Client: The target is the bacterial sulfur carrier protein ThiS: MLQILPSALFNNEVVVEIIVNGKKAECGEGKTVCELLSGLCVAPERTVVELRGEILSRELFAETVLCEGDKIEIIRFVGGG

The starting antibody Fv is: VH: QVQLVQSGAEVKKPGASVKVSCKASGYTLTDDFVHWVRQAPGQGLEWMGEIFFSDGDTNYNEKFKSRVTMTRDTSTSTVYMELSSLRSEDTAVYYCARAYDLTHFDLWGQGTTVTVSS VL: DIQMTQSPSSLSASVGDRVTITCRASQGIRSFLAWYQQKPGKAPKLLIYSAKKLETGVPSRFSGSGSGTDFTFTISSLQPEDIATYYCQQQYGSPVTFGQGTKLEIK

The predicted pose of the binder on its target:
């Protein structure tokens, strides 16, 4: 739903464009990493996030806001299972 | 203080099994992976597998998969590693380690020496 | 399996020297690299995680760098208490693997 057509922009919705796993995506201004993961149905406790080239601690998911042009890599934990 | 406390040293004969415990002290295991890593005398570190504490889901190194079982007891914040059909090459120090952020082991148990000899 | 190759396997240096240990992964692991110190008879101790982040309480003379396949661990000024074996470790792929270790001795 956050990949709404240009008509959503005409309704004064503010979105930022980010890159998720190498693909462009739109998300609402002020959305956190935690909210992005929730929308992707990904369990935070089994997920590693690399944001702006740095591994982001799980403690910071809820307070880290996505910004225009951010590169985020969402990596499911695969250390054996 | 926060620590992982392991059970004491074991001496076993080939063919037997050993069950090592690892208890969290000073905190409660919840959404943590606990890993088991062993070190044979004079050798490096070898990963054996992991268990997710909250649901007991396990993942074993293929080398040990047929002989290793990891379990946990949520009421005591304790994990267990059992290795069956012991051989002399299983003589090692066995460590438990916590991986809260999934990428590194920030807390290690003191180690449990298991000696397998006839 | 992702193989981790440390270099050198052993080295001897004087107090105050700059010490460098390298670790190479057989395939890309991004920054999913940790460095551990192990003293005789003790469990490994985490020094560096995420390739370059210093664990709380670890002296600032320890540092890490690199990404992808090539990683470096540095002790800027070697101290007597740094006698240990050092291991790199990846947790990007399964199984978790460690380097073979680097034994550091003081001259």
């Amino acid at each position: 739903m956050l990949q709404i057509l240009p008509s959503a922009l005409f309704n004064n919705e503010v979105v930022v464009e980010i890159i998720v796993n190498g693909k462009k995506a739109e998300c609402g201004e002020g959305k956190t990493v935690c909210e992005l993961l929730s929308g992707l149905c990904v369990a935070p406790e089994r997920t590693v996030v690399e944001l702006r080239g740095e591994i982001l601690s799980r403690e910071l998911f809820a307070e880290t806001v996505l910004c225009e042009g951010d590169k985020i890599e969402i990596i499911r934990f695969v250390g054996g299972g | 203080q926060v620590q992982l406390v392991q059970s004491g040293a074991e001496v076993k004969k080939p063919g037997a099994s050993v069950k090592v415990s690892c208890k969290a002290s000073g905190y409660t295991l919840t959404d943590d992976f606990v890993h088991w890593v062993r070190q044979a005398p004079g050798q490096g570190l070898e990963w054996m597998g992991e268990i997710f504490f909250s649901d007991g889901d396990t993942n074993y190194n293929e080398k040990f998969k047929s002989r290793v079982t990891m379990t946990r007891d949520t009421s005591t914040s304790t994990v267990y590693m059992e290795l069956s059909s012991l051989r002399s090459e299983d003589t090692a120090v066995y460590y438990c380690a916590r991986a809260y952020d999934l990428t590194h082991f920030d807390l290690w148990g003191q180690g449990t020496t298991v000696t397998v000899s006839s | 399996d992702i193989q981790m190759t440390q270099s050198p396997s052993s080295l001897s240096a004087s107090v105050g020297d700059r010490v460098t240990i390298t670790c190479r992964a057989s395939q890309g692991i991004r920054s999913f690299l940790a460095w551990y110190q192990q003293k005789p008879g003790k469990a490994p101790k985490l020094l560096i995680y995420s390739a370059k982040k210093l664990e709380t309480g670890v002296p600032s003379r320890f540092s890490g760098s690199g990404s992808g396949t090539d990683f470096t661990f540095t002790i800027s000024s070697l101290q007597p208490e740094d006698i240990a074996t050092y291991y790199c470790q990846q947790q990007y792929g399964s199984p978790v693997t460690f380097g073979q270790g680097t034994k550091l001795e003081i001259k």

Consultant: All structures and binding effects here are predictions from evaluating modelled interfaces, not measurements.

Client: Numbering each chain sequentially, with H: for heavy, L: for light and no prefix for the target, what does H:L102→Y do?

Consultant: Predicted binding is sharply reduced. In the starting design, our reference, this CDR-H3 leucine nestles against R46, T47, V48 and F77. Tyrosine may be too long for that space, but the variant has no reliable modelled placement to confirm it.

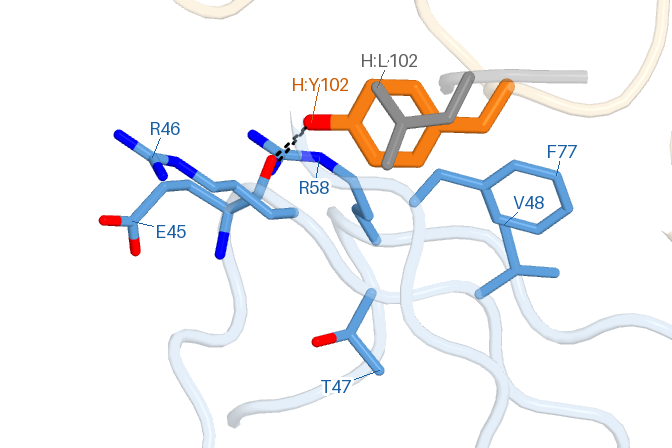
H:L102→Y beside R46, T47, V48 and F77, with the old side chain gray, the new one orange and target residues blue. Only one of the repeated predictions is pictured each time, with dashes for its possible hydrogen bonds; some don't hold up in repeat predictions, and the text doesn't count them.

Client: What about H:F52→M/H:D57→S/L:S31→W?

Consultant: Predicted binding is essentially unchanged. In CDR-H2, methionine keeps the phenylalanine's contact with E45 but loses R46, and serine replaces a salt bridge to R46 with a hydrogen bond. The tryptophan only grazes G53 and I55. Elsewhere L:F32 reaches F77 and L:K53 pairs with E54, so gains may offset losses. The reference stays.

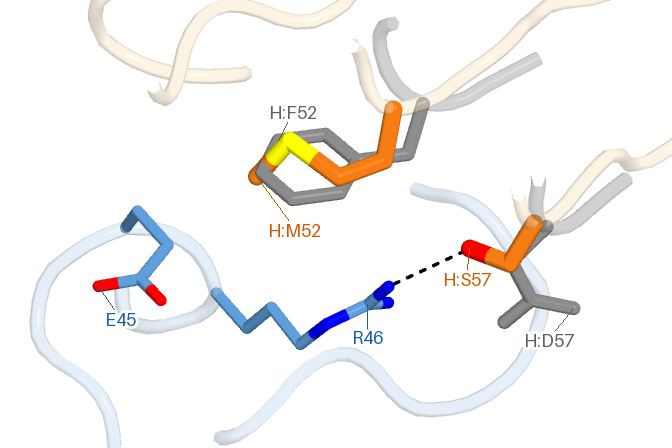
H:D57→S and H:F52→M with E45 and R46.

Client: And H:F33→R/H:D55→G/L:G93→K?

Consultant: Predicted affinity falls, and the variant's position on the target is uncertain. H:F33 only brushed E45, and L:G93 had no consistent contact. Removing the H:D55 salt bridge while adding positive charge near R46 could be unfavorable, though the changes cannot be separated.

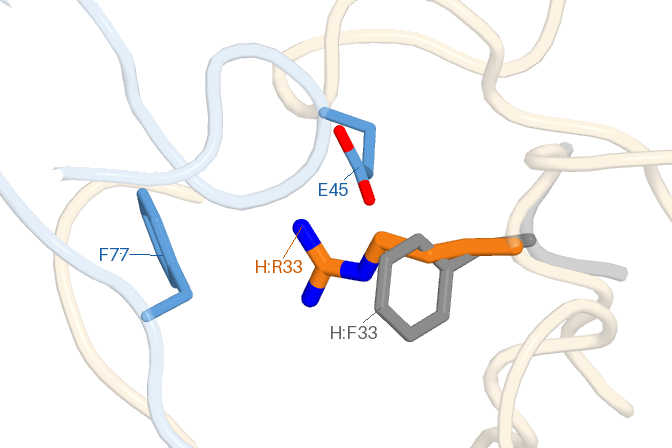
H:F33→R with E45 and F77.

Client: How does H:L102→P/L:R30→K/L:S31→Y fare?

Consultant: It is predicted to destabilize the complex severely, leaving no dependable arrangement to inspect. Proline removes the leucine that lay against V48 and F77 and may distort CDR-H3. In CDR-L1, lysine may not reproduce the arginine's salt bridges to E50 and E73, and tyrosine adds bulk near I55. Any of these could contribute.

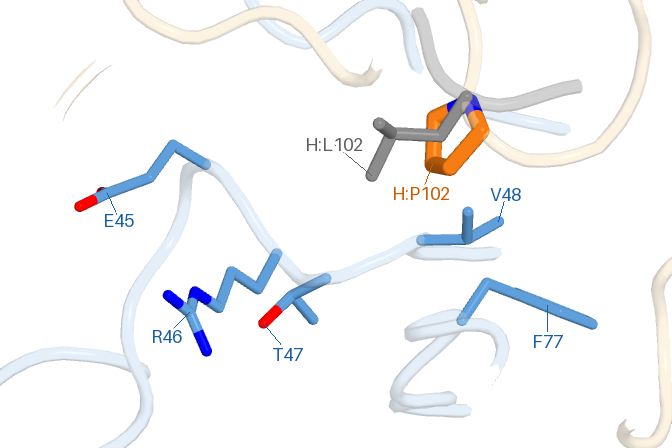
H:L102→P with E45, R46, T47, V48 and F77.

Client: What happens with L:F32→I?

Consultant: Predicted binding is improved, and this becomes the reference. The CDR-L1 phenylalanine touched V48, I55 and I75, whereas isoleucine touches only I55. Meanwhile H:N59 gains contact with G79 and H:Y100 forms a backbone hydrogen bond to R58, although H:D101 loses its bond to S57. A smaller hydrophobic side chain may let the heavy chain settle better.

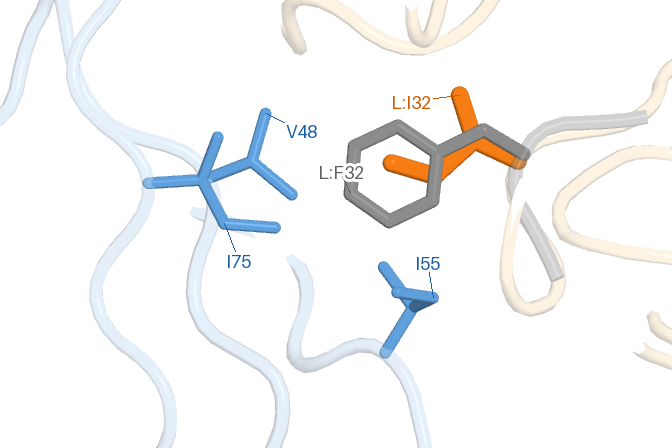
L:F32→I with V48, I55 and I75.

Client: Does H:T58→N matter?

Consultant: Predicted affinity holds about level. The CDR-H2 threonine has no persistent target contact here, asparagine merely skims G81, and H:N59 loses its contact with G79. We keep threonine.

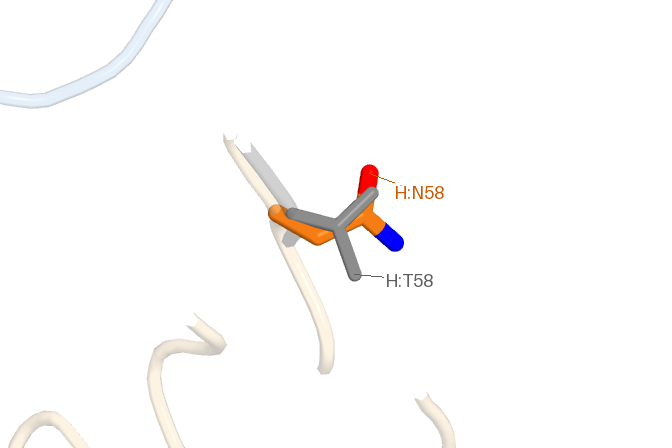
H:T58→N, with no target residue near enough to be drawn.

Client: And next door, H:N59→Y?

Consultant: Predicted binding is again about unchanged. Asparagine lies along G79 and G80 in the target's tail and hydrogen-bonds to the G80 backbone. Tyrosine keeps G79 and bonds to R46 instead, apparently an even trade. Asparagine stays.

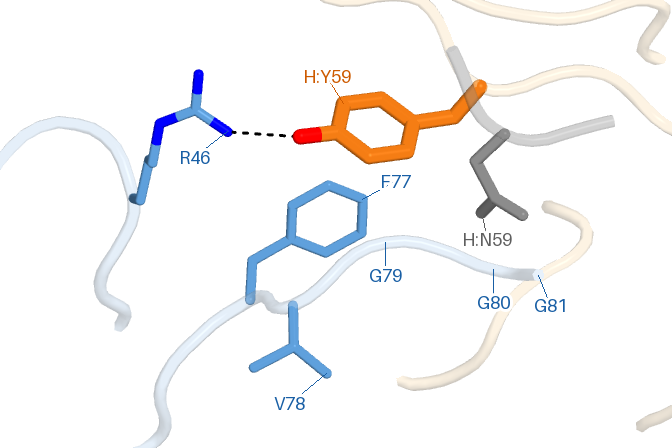
H:N59→Y with R46, F77 and the tail from V78 to G81.

Client: What comes of H:F33→W/L:S50→N/L:K52→H?

Consultant: The set is predicted to stabilize the complex and is carried forward. In CDR-H1, tryptophan keeps the phenylalanine's contact with R46 and adds a hydrogen bond to the E45 backbone, plausibly through the ring NH that phenylalanine lacks. In CDR-L2, asparagine rests against I55 as serine did, and histidine turns a salt bridge with E54 into a hydrogen bond. L:K53 loses its bond to the I55 backbone. The tryptophan is an appealing explanation, but it is not tested alone.

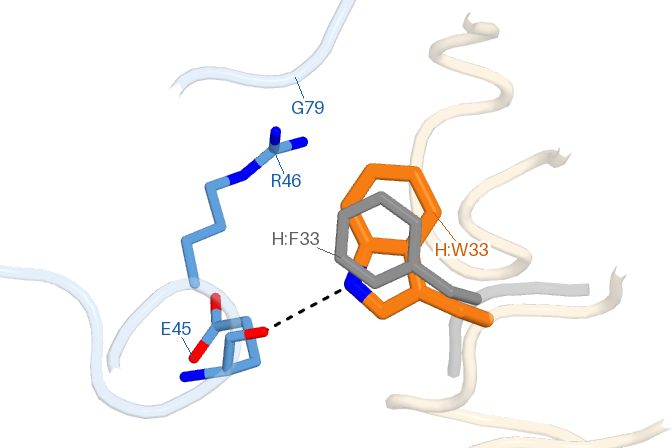
H:F33→W with E45, R46 and G79.

Client: What does H:T58→S do?

Consultant: It leaves predicted binding about unchanged. In the current reference, the threonine's backbone hydrogen-bonds to the backbones of G80 and G81, while serine makes no lasting contact. Those bonds to a probably flexible tail seem to be worth little. The reference stands.

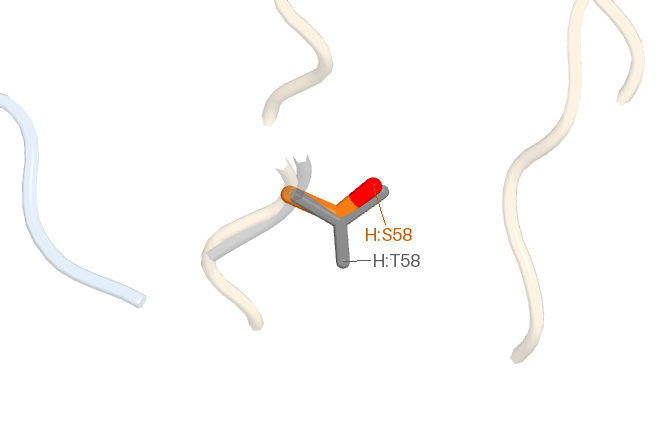
H:T58→S, with no target residue within drawing range.

Client: How about H:N59→T/H:D101→K/L:Y92→N?

Consultant: Predicted affinity falls steeply. Threonine shifts a faint contact with G80 and G81 to G79, and L:N92 grazes F77 as the tyrosine did. In CDR-H3, lysine gains a salt bridge to E59 but gives up the aspartate's hydrogen bond to the R58 backbone. L:R30 also loses its salt bridge to E50, and H:T58 its bond to G81. I suspect the charge reversal, since aspartate suits the exposed backbone NH groups at the start of a helix, but it is not isolated.

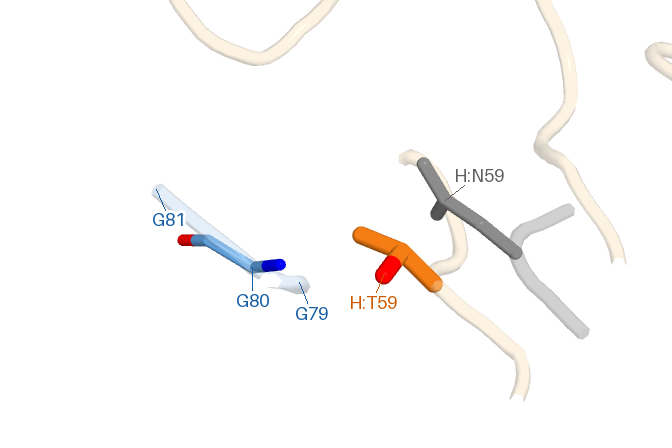
H:N59→T with G79, G80 and G81.

Client: What is the effect of H:Y100→F?

Consultant: Predicted binding stays much the same. The CDR-H3 tyrosine lies against R58 and hydrogen-bonds to it. Phenylalanine loses that bonding but leans on R58 and E59, while H:D101 regains its bond to S57. The hydroxyl looks dispensable, though tyrosine remains in the reference.

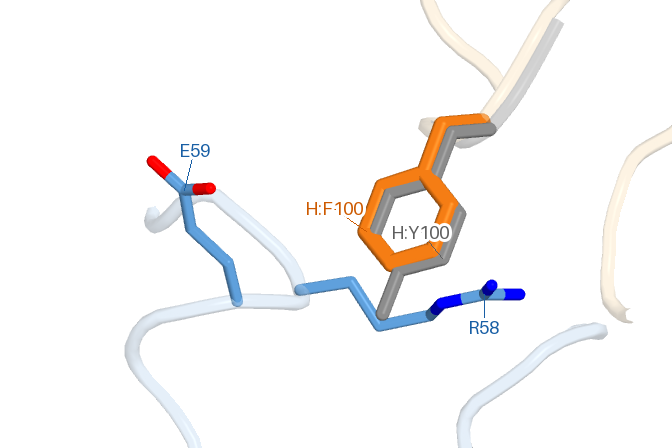
H:Y100→F with R58 and E59.

Client: And L:S31→R?

Consultant: Predicted affinity hardly moves, so serine stays. It barely reaches I55, whereas arginine forms a salt bridge with E54 and a hydrogen bond to the G53 backbone. The cost of ordering a long side chain and stripping away its water may cancel those gains.

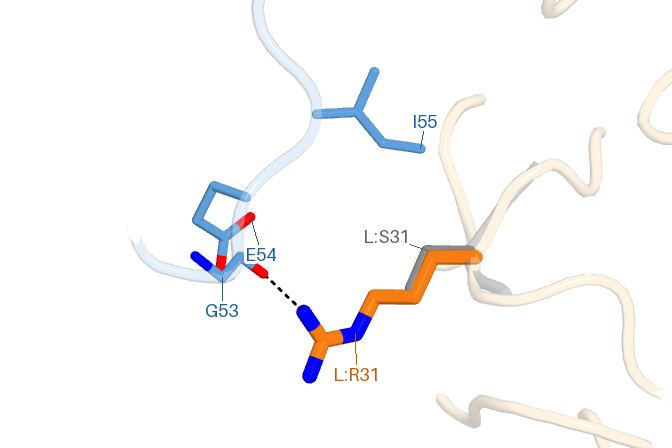
L:S31→R with G53, E54 and I55.

Client: What about H:T103→I?

Consultant: Predicted binding is reduced. The CDR-H3 threonine sits against V48, and isoleucine extends that contact to F77. However, H:Y100 loses its hydrogen bonds to R58, even as H:D101 bonds to S57 and H:L102 reaches E45. The larger side chain may nudge the loop out of its preferred position.

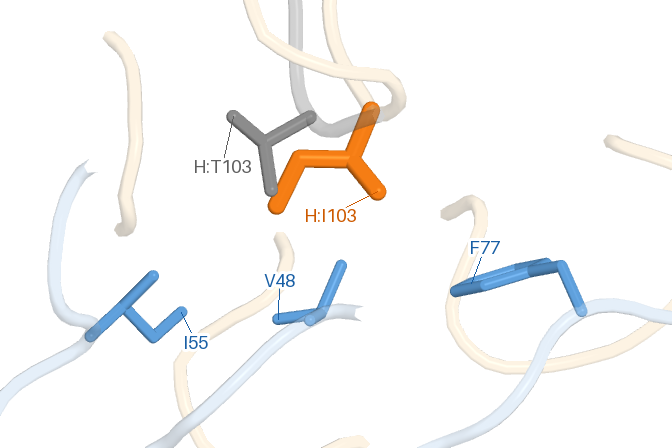
H:T103→I with V48, I55 and F77.

Client: How does H:F52→L/H:L102→H/L:S31→L turn out?

Consultant: Predicted affinity rises, making this the new reference. H:L52 touches both E45 and R46, where phenylalanine had been reaching only E45. L:L31 makes a firm hydrophobic contact with I55, which serine only grazed. Histidine keeps just F77 from the patch that H:L102 covered, and H:W33 loses its contact with R46. H:D57 now lies against G79 and bonds to its backbone, although H:D31 comes close to the similarly charged E45. The new leucines may supply the gain, but the histidine could be either helping or merely tolerated.

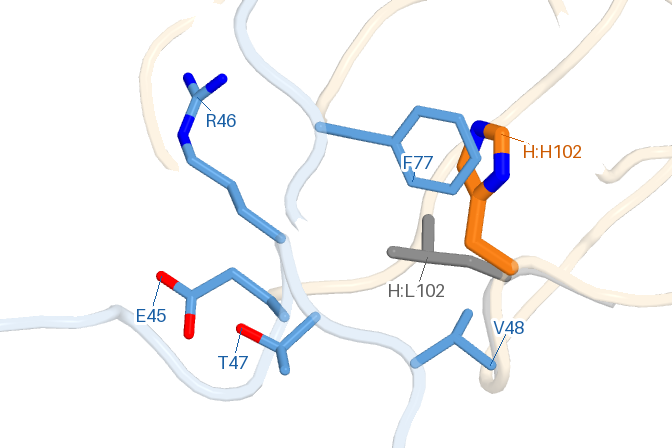
H:L102→H with E45, R46, T47, V48 and F77.

Client: What do you expect from H:T103→I/L:N50→I/L:H52→Y?

Consultant: Predicted binding is greatly reduced, with no trustworthy placement for the variant. The original residues touched V48, touched I55 and hydrogen-bonded to E54, respectively. H:T103→I was already unfavorable alone, and the CDR-L2 changes may add crowding beside E54 and I55.

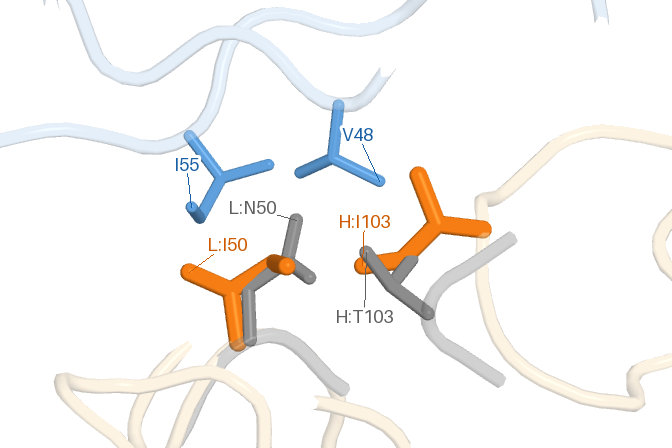
H:T103→I and L:N50→I with V48 and I55, the variant overlaid on the reference's pose.

Client: And H:D55→G/H:D57→E/H:T58→Y?

Consultant: Together they are predicted to destabilize the complex. Glycine abandons a salt bridge to R46. Glutamate keeps its own, but loses the aspartate's contact and hydrogen bond with G79. Tyrosine preserves the backbone bond to G80 and adds contact with G81, while H:L52 slips off R46. A looser hold on R46 is a plausible cause, though no change is isolated.

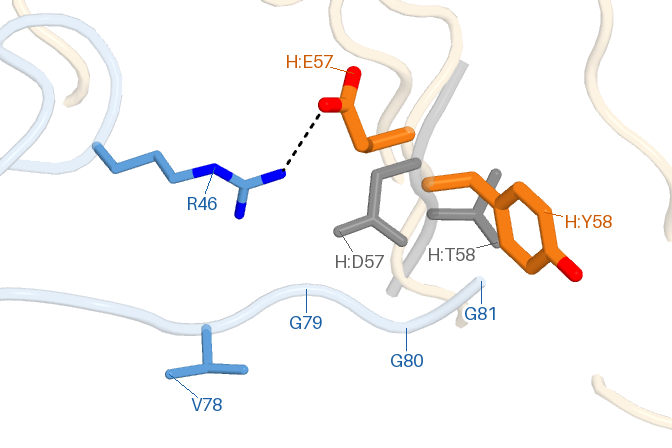
H:D57→E and H:T58→Y with R46 and the tail from V78 to G81.

Client: What does L:L31→F give?

Consultant: Predicted affinity falls. Leucine rests against I55, whereas the ring lies against E50, a charged and less suitable partner. H:D57 also loses its bond to the G79 backbone. This suggests that leucine's fit to I55 is worth keeping.

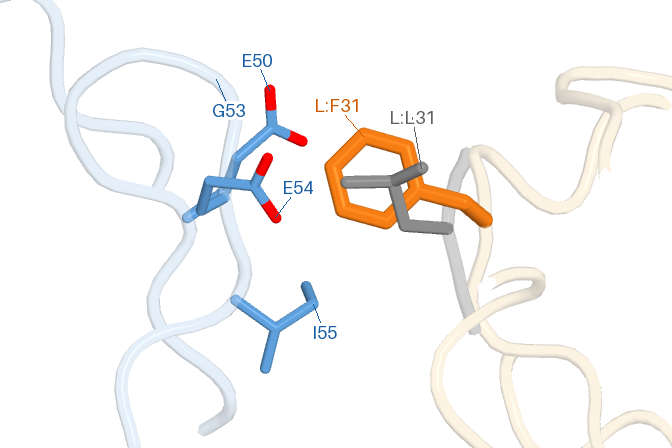
L:L31→F with E50, G53, E54 and I55.

Client: And H:T103→W?

Consultant: Predicted binding is strongly reduced. Tryptophan spreads beyond threonine's V48 contact to E45, R46, T47 and F77, and L:I32 reaches V48. Yet H:D57 loses its hydrogen bond to G79, and H:D101 its bond to S57. As with isoleucine, added bulk seems to buy contact at the expense of polar interactions elsewhere.

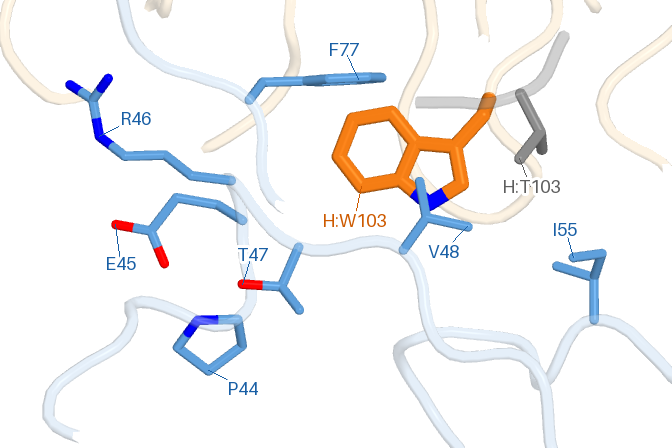
H:T103→W with P44 through V48, I55 and F77.

Client: Which design is best overall?

Consultant: The reference from trial 14, carrying H:F33→W/H:F52→L/H:L102→H/L:S31→L/L:F32→I/L:S50→N/L:K52→H. Its predicted binding is greatly improved over the start, with moderate confidence in the modelled interface.

Its sequence is: VH: QVQLVQSGAEVKKPGASVKVSCKASGYTLTDDWVHWVRQAPGQGLEWMGEILFSDGDTNYNEKFKSRVTMTRDTSTSTVYMELSSLRSEDTAVYYCARAYDHTHFDLWGQGTTVTVSS VL: DIQMTQSPSSLSASVGDRVTITCRASQGIRLILAWYQQKPGKAPKLLIYNAHKLETGVPSRFSGSGSGTDFTFTISSLQPEDIATYYCQQQYGSPVTFGQGTKLEIK

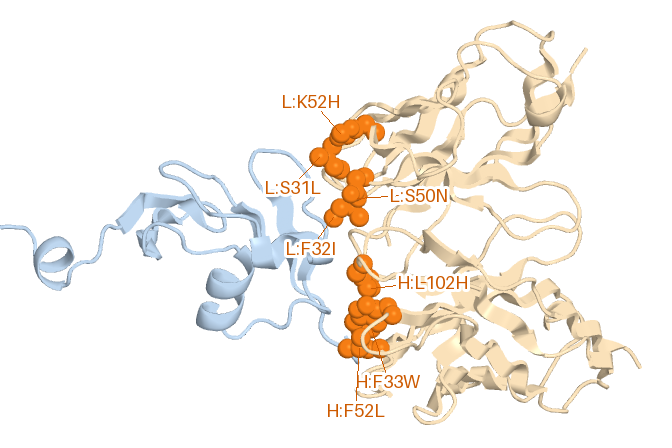
The whole final complex, with the target pale blue, the binder pale orange and side chains that differ from the start as orange spheres.

Client: So what does this target want from a binder?

Consultant: Around E45 and R46, the predictions favor aspartates at H:55 and H:57 to pair with the arginine, alongside H:L52 and the hydrogen-bond donor H:W33. At S57 and R58, they favor H:D101 beside an aromatic residue at H:100. On the light-chain side, the best design offers L:R30 to E50 and E73, and L:H52 to E54. Most of these preferences rest on contacts and grouped changes.

Single changes give firmer guidance on the hydrophobic surface formed by V48, I55 and F77. The predictions favor leucine over phenylalanine at L:31, isoleucine over phenylalanine at L:32, and a small threonine at H:103. H:102 accommodates leucine or, in the final combination, histidine.

They argue against tyrosine at H:102 and extra bulk at H:103 and, less certainly, against proline at H:102 or removing the acids at H:55 and H:101. Altering contacts with the glycine tail through H:58 or H:59, or adding a salt bridge from L:31, brings no predicted gain. Overall, they favor moderately sized side chains that cover the hydrophobic surface while leaving the surrounding polar contacts intact.